An exposed phenylalanine sits on one strand of this target's binding site, flanked by a proline and a valine, and much of the binder's greasy surface gathers around it. The target is a VOC family protein from a Thorarchaeota archaeon, and the sequence below may be one domain of it. The binder is a 64-residue, three-helix minibinder. All the structures are modelled, and whether each change helps or hurts binding is a computed prediction that no experiment has checked.

Target sequence: MSRVYYFEMPVEDFERAIEFYETVFGWKITRSERPSGPYYSVNTGDDTKPGINGSFFKKEEGWSSVSNVINVDDIDDCITKLQELGGEIVFPKTTINGVGYLAYFKDTEGNTFGMMQNDPEAKSKDGM

Starting binder: ENEFEKLFRYYGEFFRFAIKLFQSGAYKNMTFEEFVKKVREKVGEEYAPPESMLRSFYDAMKKH

Structure prediction before any mutation:
């Protein structure tokens, strides 16, 4: 079984969303300044509780709903299966050196999610 | 914050931009140098991923 491990939430108005989630659910949302605009890390609870953390990002064309990131044991098997079941790879399997493998896909319902296999020994073929 | 969270905190904007380039087909006529330039313009120098990650993403797109 593969769990959702992270979420990325598109937001139109950051101040409004921060007020909502901090007030209603007690989330801790941390702002960082960036050249592309502010970034928001979202902590939904401490380590003693089950749950996942995420981020807010500025709503863009093509990103109108929450994007989950699924932690998988075998990304190649997942790619094969999702394509057989009517899913679509929307960004191909990519090596992140020292971390693992990342891909993004669209499910049969039109949701765009990420999936990632942890592999501390992952290396790209560019001469590493 | 765990390593998974750090990865998406630092590079989530890049991942979304790379998806946009891939879905639009814009990557097909880009050299690696052009790709790097576009990424740095989009996310800024501080949040652009290392060259090895940029190469991995570029190569993944080109081989698809």
């Amino acid at each position: 079984m593969s769990r959702v491990y992270y979420f990325e939430m598109p937001v139109e108005d950051f101040e409004r969303a921060i007020e909502f989630y901090e007030t209603v659910f007690g989330w801790k949302i941390t702002r960082s300044e960036r050249p592309s605009g502010p970034y928001y890390s979202v902590n939904t609870g401490d380590d003693t509780k089950p749950g996942i953390n995420g981020s807010f990002f500025k709503k863009e064309e093509g990103w109108s709903s929450v994007s989950n990131v699924i932690n998988v044991d075998d990304i190649d098997d997942c790619i094969t299966k999702l394509q057989e079941l009517g899913g679509e790879i929307v960004f191909p399997k990519t090596t992140i050196n020292g971390v693992g493998y990342l891909a993004y896909f669209k499910d049969t319902e039109g949701n765009t999610f990420g999936m990632m296999q942890n592999d501390p020994e992952a290396k790209s073929k560019d001469g590493m | 914050e765990n390593e998974f969270e750090k990865l998406f905190r630092y590079y989530g904007e890049f991942f979304r931009f790379a998806i946009k380039l891939f879905q639009s087909g814009a990557y097909k006529n880009m050299t690696f140098e052009e790709f790097v330039k576009k990424v740095r313009e989009k996310v800024g120098e501080e949040y652009a991923p290392p060259e090895s990650m940029l190469r991995s993403f570029y190569d993944a797109m080109k081989k698809h």

That phenylalanine is target Phe91. Binder Ala18, Ile19 and Phe22 reach it from helix 1, and Phe57 and Met61 from helix 3. Further along helix 1, Phe4, Leu7, Phe8 and Phe15 cover target strands, while charged residues meet the loops. Each mutant below is compared with the best design so far, the baseline.

Can helix 1 give up its positive charges? The first mutant is Arg16→Ile/Lys20→Asp. Arg16 forms a salt bridge with target Glu8 and lies against target Phe57 and Trp63; Lys20 forms a salt bridge with target Glu60.

Result: the calculation sees no real difference, so the baseline stays. Ile16 still packs on target Phe57, but Asp20 has no steady partner. Perhaps the greasy contact Ile16 keeps makes up for some of the lost charge pairing.

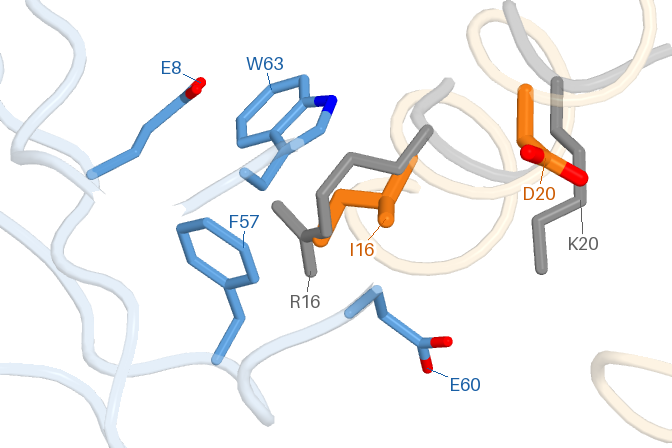
Arg16→Ile/Lys20→Asp near target Glu8, Phe57, Glu60 and Trp63, with old side chains gray, new ones orange and target residues blue. Each close-up shows one of several predicted models, with close polar atoms joined by dashes; the discussion ignores those that don't recur across predictions.

What do larger side chains do on helix 3? The mutant is Ser56→Asn/Ala60→Val. Ser56 hydrogen-bonds to the backbone of target Thr95, and Ala60 rests on target Thr94.

Result: this mutant is expected to be a stronger binder, and it becomes the baseline. Asn56 keeps the Thr95 bond and adds hydrogen bonds to target Asn97 and Ser124, while Val60 reaches target Pro92 as well as Thr94. A likely reason is that each side chain extends the contact its neighborhood suits, polar at 56 and greasy at 60.

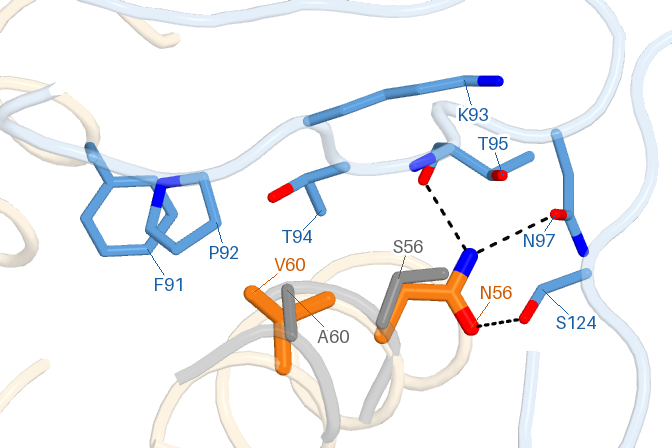
Ser56→Asn/Ala60→Val near target Phe91, Pro92, Lys93, Thr94, Thr95, Asn97 and Ser124.

Can polar and greasy trade places at the edge of the site? The mutant is Gln23→Phe/Val60→Gln. In the baseline, Gln23 only grazes target Val90, and Val60 packs on target Pro92 and Thr94.

Result: the calculation strongly disfavors it, and the baseline stays. Phe23 now packs on Val90, and Gln60 touches the same two residues Val60 did. Placing a polar amide against Pro92 may carry a cost, though the pair can't be separated.

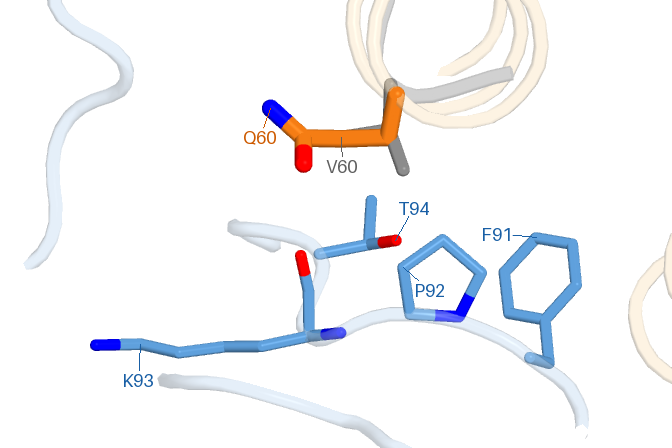
Val60→Gln near target Phe91, Pro92, Lys93 and Thr94.

Does position 9 need its arginine? The mutant is Arg9→Met/Gly44→Thr. Arg9 packs on target Tyr39, and its backbone hydrogen-bonds to target Arg34; Gly44 lies close to target Pro35 with little contact.

Result: a weaker binder is predicted, so the baseline stays. Met9 keeps both contacts and its backbone gains a bond to Tyr39, while Thr44 packs on Pro35. The local contacts don't explain the loss.

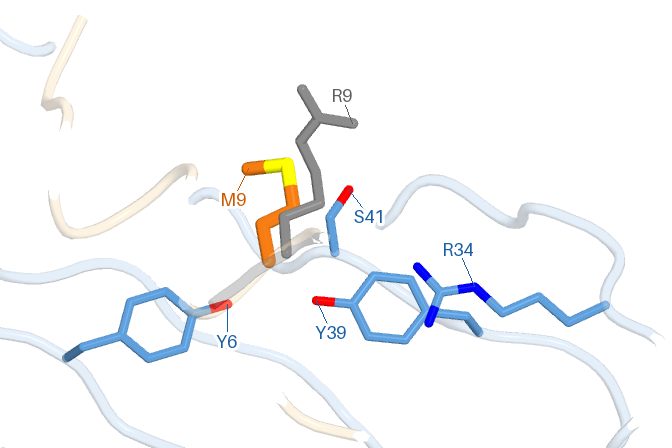
Arg9→Met near target Tyr6, Arg34, Tyr39 and Ser41.

Could a charge sit beside Phe91? The mutant is Ala18→Glu/Lys63→Met. Ala18 packs on target Phe91, and Lys63 has no steady target contact.

Result: this mutant is expected to be a much weaker binder, and the baseline is unchanged. Glu18 still touches Phe91, and Met63 still touches nothing steadily. The likely problem is a charged group held against an aromatic ring, although Met63 is not ruled out.

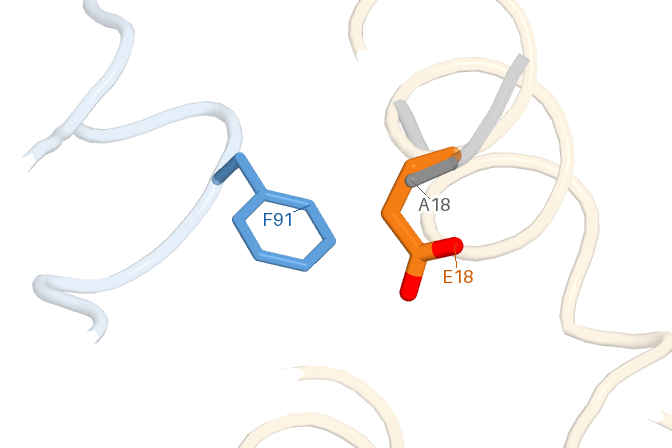
Ala18→Glu near target Phe91.

Can an aromatic ring move from position 22 to the end of the chain? The mutant is Phe22→Val/His64→Phe. Phe22 packs on target Val90, Phe91 and Pro92; His64 packs on target Pro92.

Result: disfavored by the calculation, so the baseline holds. Val22 reaches only Phe91, while Phe64 keeps Pro92 and adds target Ile89. Valine is probably too small to cover what Phe22 covered, and the new ring doesn't make up for it.

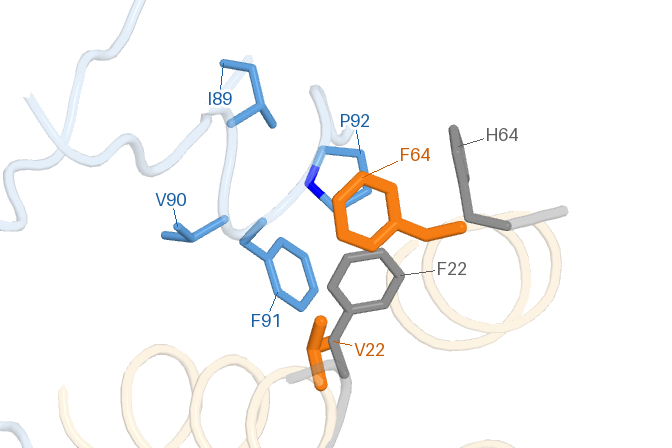
Phe22→Val/His64→Phe near target Ile89, Val90, Phe91 and Pro92.

What if a charge replaces the ring at position 8? The mutant is Phe8→Glu/Met53→Tyr. Phe8 packs on target Tyr6, Val69, Leu102 and Met116; Met53 has only slight contact with target Ile96.

Result: the prediction is a weaker binder, and the baseline stays. The binder's new Glu8 keeps Tyr6 and hydrogen-bonds to target Ser55, but lies near the target's own Glu8. Tyr53 packs on Ile96 and Asn97 and hydrogen-bonds to the Asn97 backbone. Repulsion between the two glutamates is a plausible cost.

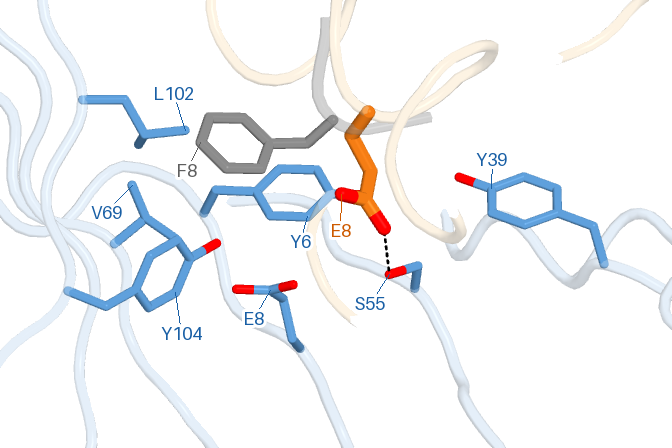
Phe8→Glu near target Tyr6, Glu8, Tyr39, Ser55, Val69, Leu102 and Tyr104.

Would a flexible greasy chain serve at position 8? The mutant is Phe8→Met/Gln23→Asp. Phe8 has the four partners just described, and Gln23 sits lightly by target Val90.

Result: a much weaker binder is expected, and the baseline is kept. The whole binder shifts on the target. Met8 touches Tyr6 and target Glu8, and Asp23 forms a salt bridge with target Lys106. With so much moving at once, the contacts can't show which substitution is at fault.

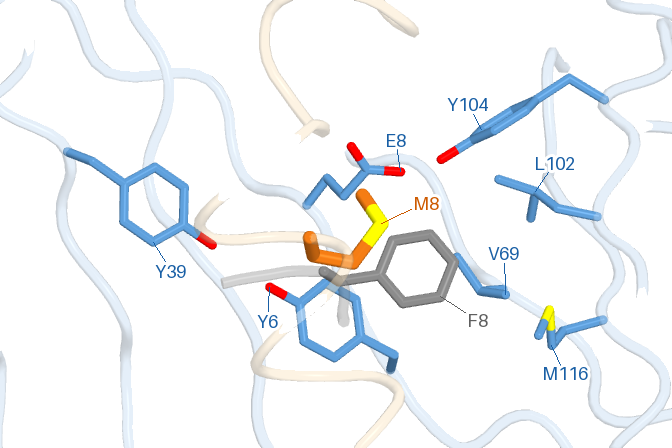
Phe8→Met near target Tyr6, Glu8, Tyr39, Val69, Leu102, Tyr104 and Met116.

How do a polar ring at 22 and a greasy chain at 56 fare together? The mutant is Phe22→His/Asn56→Ile. Phe22 packs on target Val90, Phe91 and Pro92; Asn56 hydrogen-bonds to the Thr95 backbone, Asn97 and Ser124.

Result: it is disfavored, and the baseline remains. His22 packs on Phe91 and Pro92 and hydrogen-bonds to the Val90 backbone. Ile56 packs on Ser124 and target Gly127. Isoleucine's side chain can't hydrogen-bond, so the lost polar contacts are a likely part of the cost.

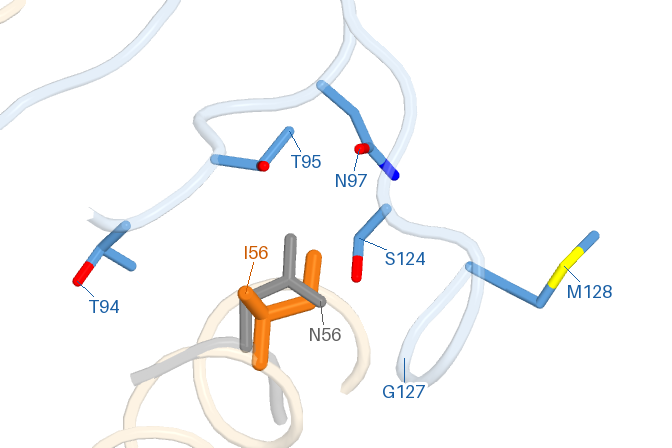
Asn56→Ile near target Thr94, Thr95, Asn97, Ser124, Gly127 and Met128.

Can a branched aliphatic chain fill position 22? The mutant is Phe22→Ile/Lys42→Glu. Phe22 packs on the same three residues, and Lys42 makes faint contact with target Ser36 and Glu60.

Result: the calculation counts heavily against this mutant, leaving the baseline in place. Ile22 has only light contact with Val90, Phe91 and Pro92, and Glu42 only grazes Ser36. Losing the broad aromatic face is a reasonable suspect, but the charge reversal at 42 may also matter.

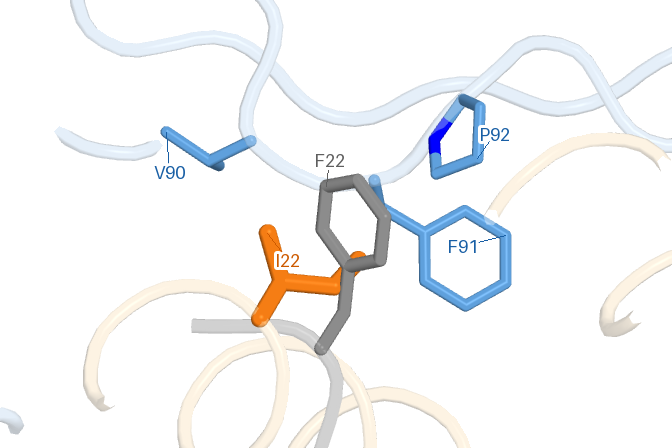
Phe22→Ile near target Val90, Phe91 and Pro92.

How much side chain do positions 5 and 16 need? The mutant is Glu5→Asp/Arg16→Gly. Glu5 packs on target Tyr6 and Asn53 and hydrogen-bonds to Asn53; Arg16 pairs with target Glu8 and packs on Phe57 and Trp63.

Result: a weaker binder is predicted, so the baseline stands. Asp5 keeps Asn53 but loses Tyr6, and Gly16 hardly meets Trp63. With no side chain, glycine probably leaves a gap at 16.

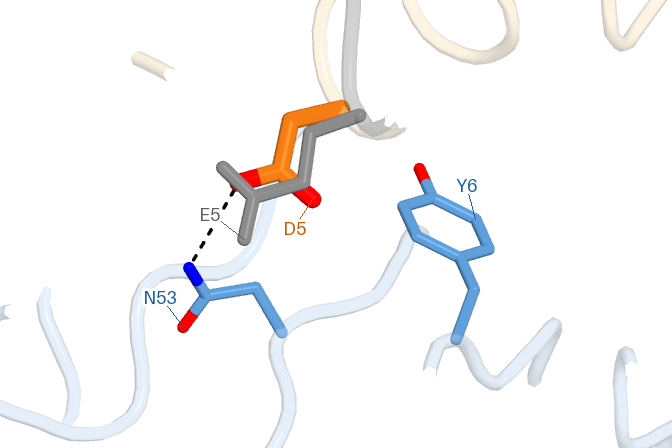
Glu5→Asp near target Tyr6 and Asn53.

Is there room for a bigger ring at position 4? The mutant is Phe4→Trp/Val43→Pro. Phe4 packs on target Tyr5, Tyr6, Val69, Asn71 and Met116; Val43 lies lightly by target Pro35.

Result: this mutant is expected to bind less strongly, and the baseline is unchanged. Trp4 packs on Ile96, Val99, Gly100, Leu102 and Met116 and hydrogen-bonds to Asn118, while Pro43 only brushes Ser36. The larger ring may crowd its neighbors, since Leu7 and Phe8 both lose Met116.

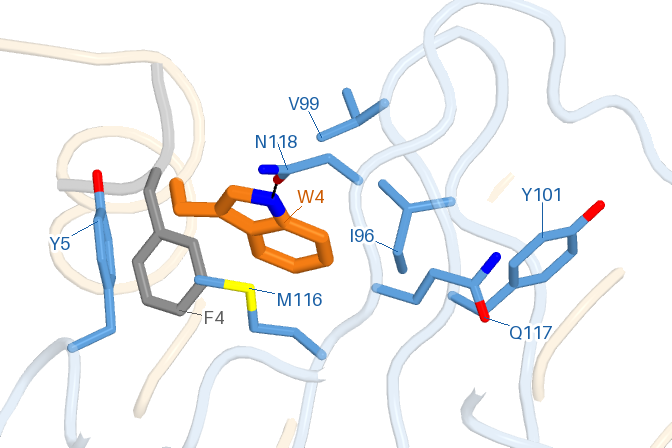
Phe4→Trp near target Tyr5, Ile96, Val99, Tyr101, Met116, Gln117 and Asn118.

Can aliphatic chains replace Arg16 and the binder's Phe57? The mutant is Arg16→Met/Phe57→Ile. Arg16 has the partners named above, and binder Phe57 packs on target Phe91 and Thr94.

Result: a much weaker binder is the prediction, and the baseline stays. Met16 keeps target Phe57 and Trp63 but not the salt bridge, and Ile57 keeps Phe91 and Thr94. The missing aromatic ring against Phe91 may matter, though the contacts alone don't settle it.

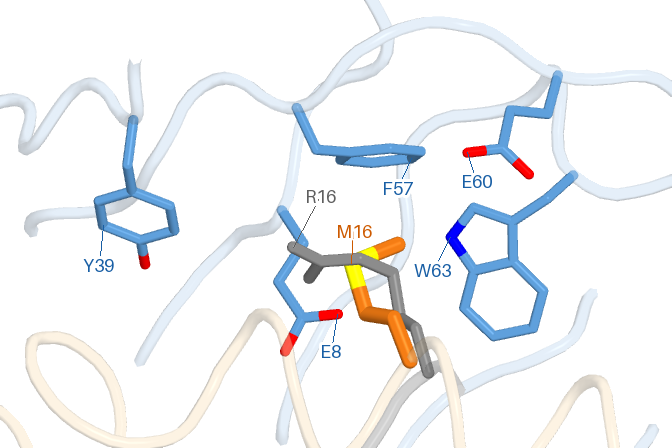
Arg16→Met near target Glu8, Tyr39, Phe57, Glu60 and Trp63.

Can a branched chain stand in for Phe8? The mutant is Phe8→Ile/Tyr10→Asp. Phe8 packs on target Tyr6, Val69, Leu102 and Met116, and Tyr10 is only loosely near target Arg34.

Result: the two designs come out about level, so the baseline is retained. Ile8 packs on Tyr6, Glu8 and Val69, and Asp10 stays loosely near Arg34. Isoleucine probably preserves enough greasy contact, unless Asp10 is offsetting a loss.

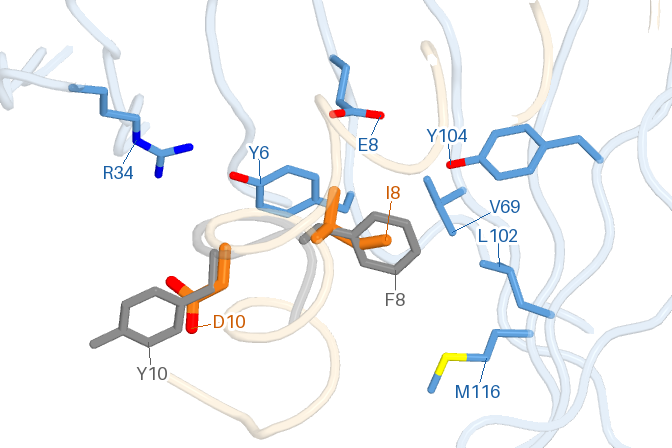
Phe8→Ile/Tyr10→Asp near target Tyr6, Glu8, Arg34, Val69, Leu102, Tyr104 and Met116.

What if position 16 becomes aromatic and position 47 positive? The mutant is Arg16→Tyr/Tyr47→Lys. Arg16 pairs with target Glu8 and packs on Phe57 and Trp63; Tyr47 packs on target Arg34.

Result: strongly disfavored by the calculation, with the baseline carried on. Tyr16 packs on Glu60 and Trp63, and Lys47 still lies against Arg34. Two positive charges side by side there probably repel.

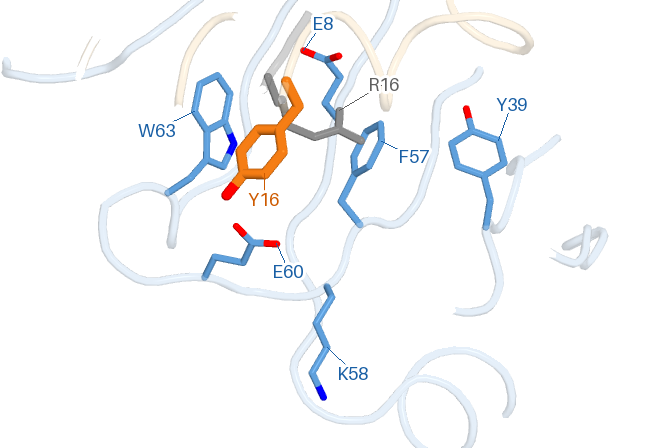
Arg16→Tyr near target Glu8, Tyr39, Phe57, Lys58, Glu60 and Trp63.

What do slimmer greasy chains do on helix 1? The mutant is Phe4→Met/Ile19→Val. Phe4 packs on target Tyr5, Tyr6, Val69, Asn71 and Met116; Ile19 packs on target Trp63, Phe91 and Tyr104.

Result: a stronger binder is expected, and this mutant becomes the baseline. Met4 packs on Tyr5, Met116 and Asn118, and Val19 keeps all three partners. Nearby, Lys20 packs on Trp63 and pairs with Glu60, and the Arg16 backbone hydrogen-bonds to Trp63. The smaller Val19 may let the helix settle better there, but the two substitutions were not tested apart.

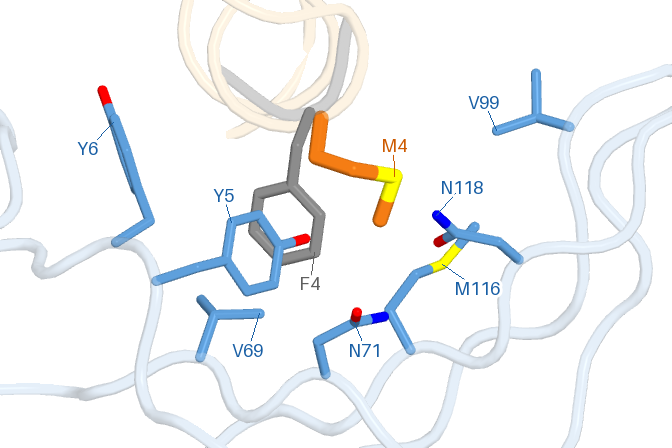
Phe4→Met near target Tyr5, Tyr6, Val69, Asn71, Val99, Met116 and Asn118.

This last baseline is the best design overall, and it is predicted to bind far more strongly than the start. It carries Phe4→Met, Ile19→Val, Ser56→Asn and Ala60→Val.

Final binder: ENEMEKLFRYYGEFFRFAVKLFQSGAYKNMTFEEFVKKVREKVGEEYAPPESMLRNFYDVMKKH

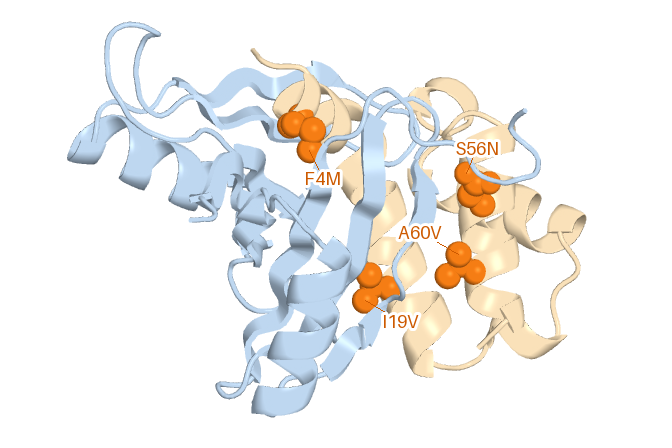
The whole final complex, with the target pale blue, the binder pale orange and the side chains that differ from the start shown as orange spheres.

What does this target want from a binder? Around Phe91, the predictions favor a small, uncharged residue at 18 and a phenylalanine at 22, where valine, histidine and isoleucine all came out weaker, each with a second substitution. Val19 and Val60 suit their greasy surroundings, and keeping Phe57 looks sensible.

At the far end of helix 1, position 4 favors methionine over phenylalanine or tryptophan, as far as paired substitutions can show. Position 8 favors a greasy side chain: phenylalanine or isoleucine, but not glutamate, which falls near the target's Glu8. Methionine also did badly there, alongside a new charge at 23.

At the polar edge, Asn56 is favored for its hydrogen bonds to Thr95, Asn97 and Ser124. Arg16 is the safest choice at its position, though isoleucine came out level. A Lys20–Glu60 salt bridge is not enough alone, since it also appears in several weaker mutants.

The things to avoid are charge against Phe91, positive charge beside Arg34 at position 47, and side chains too small to cover the surface at 16 and 22.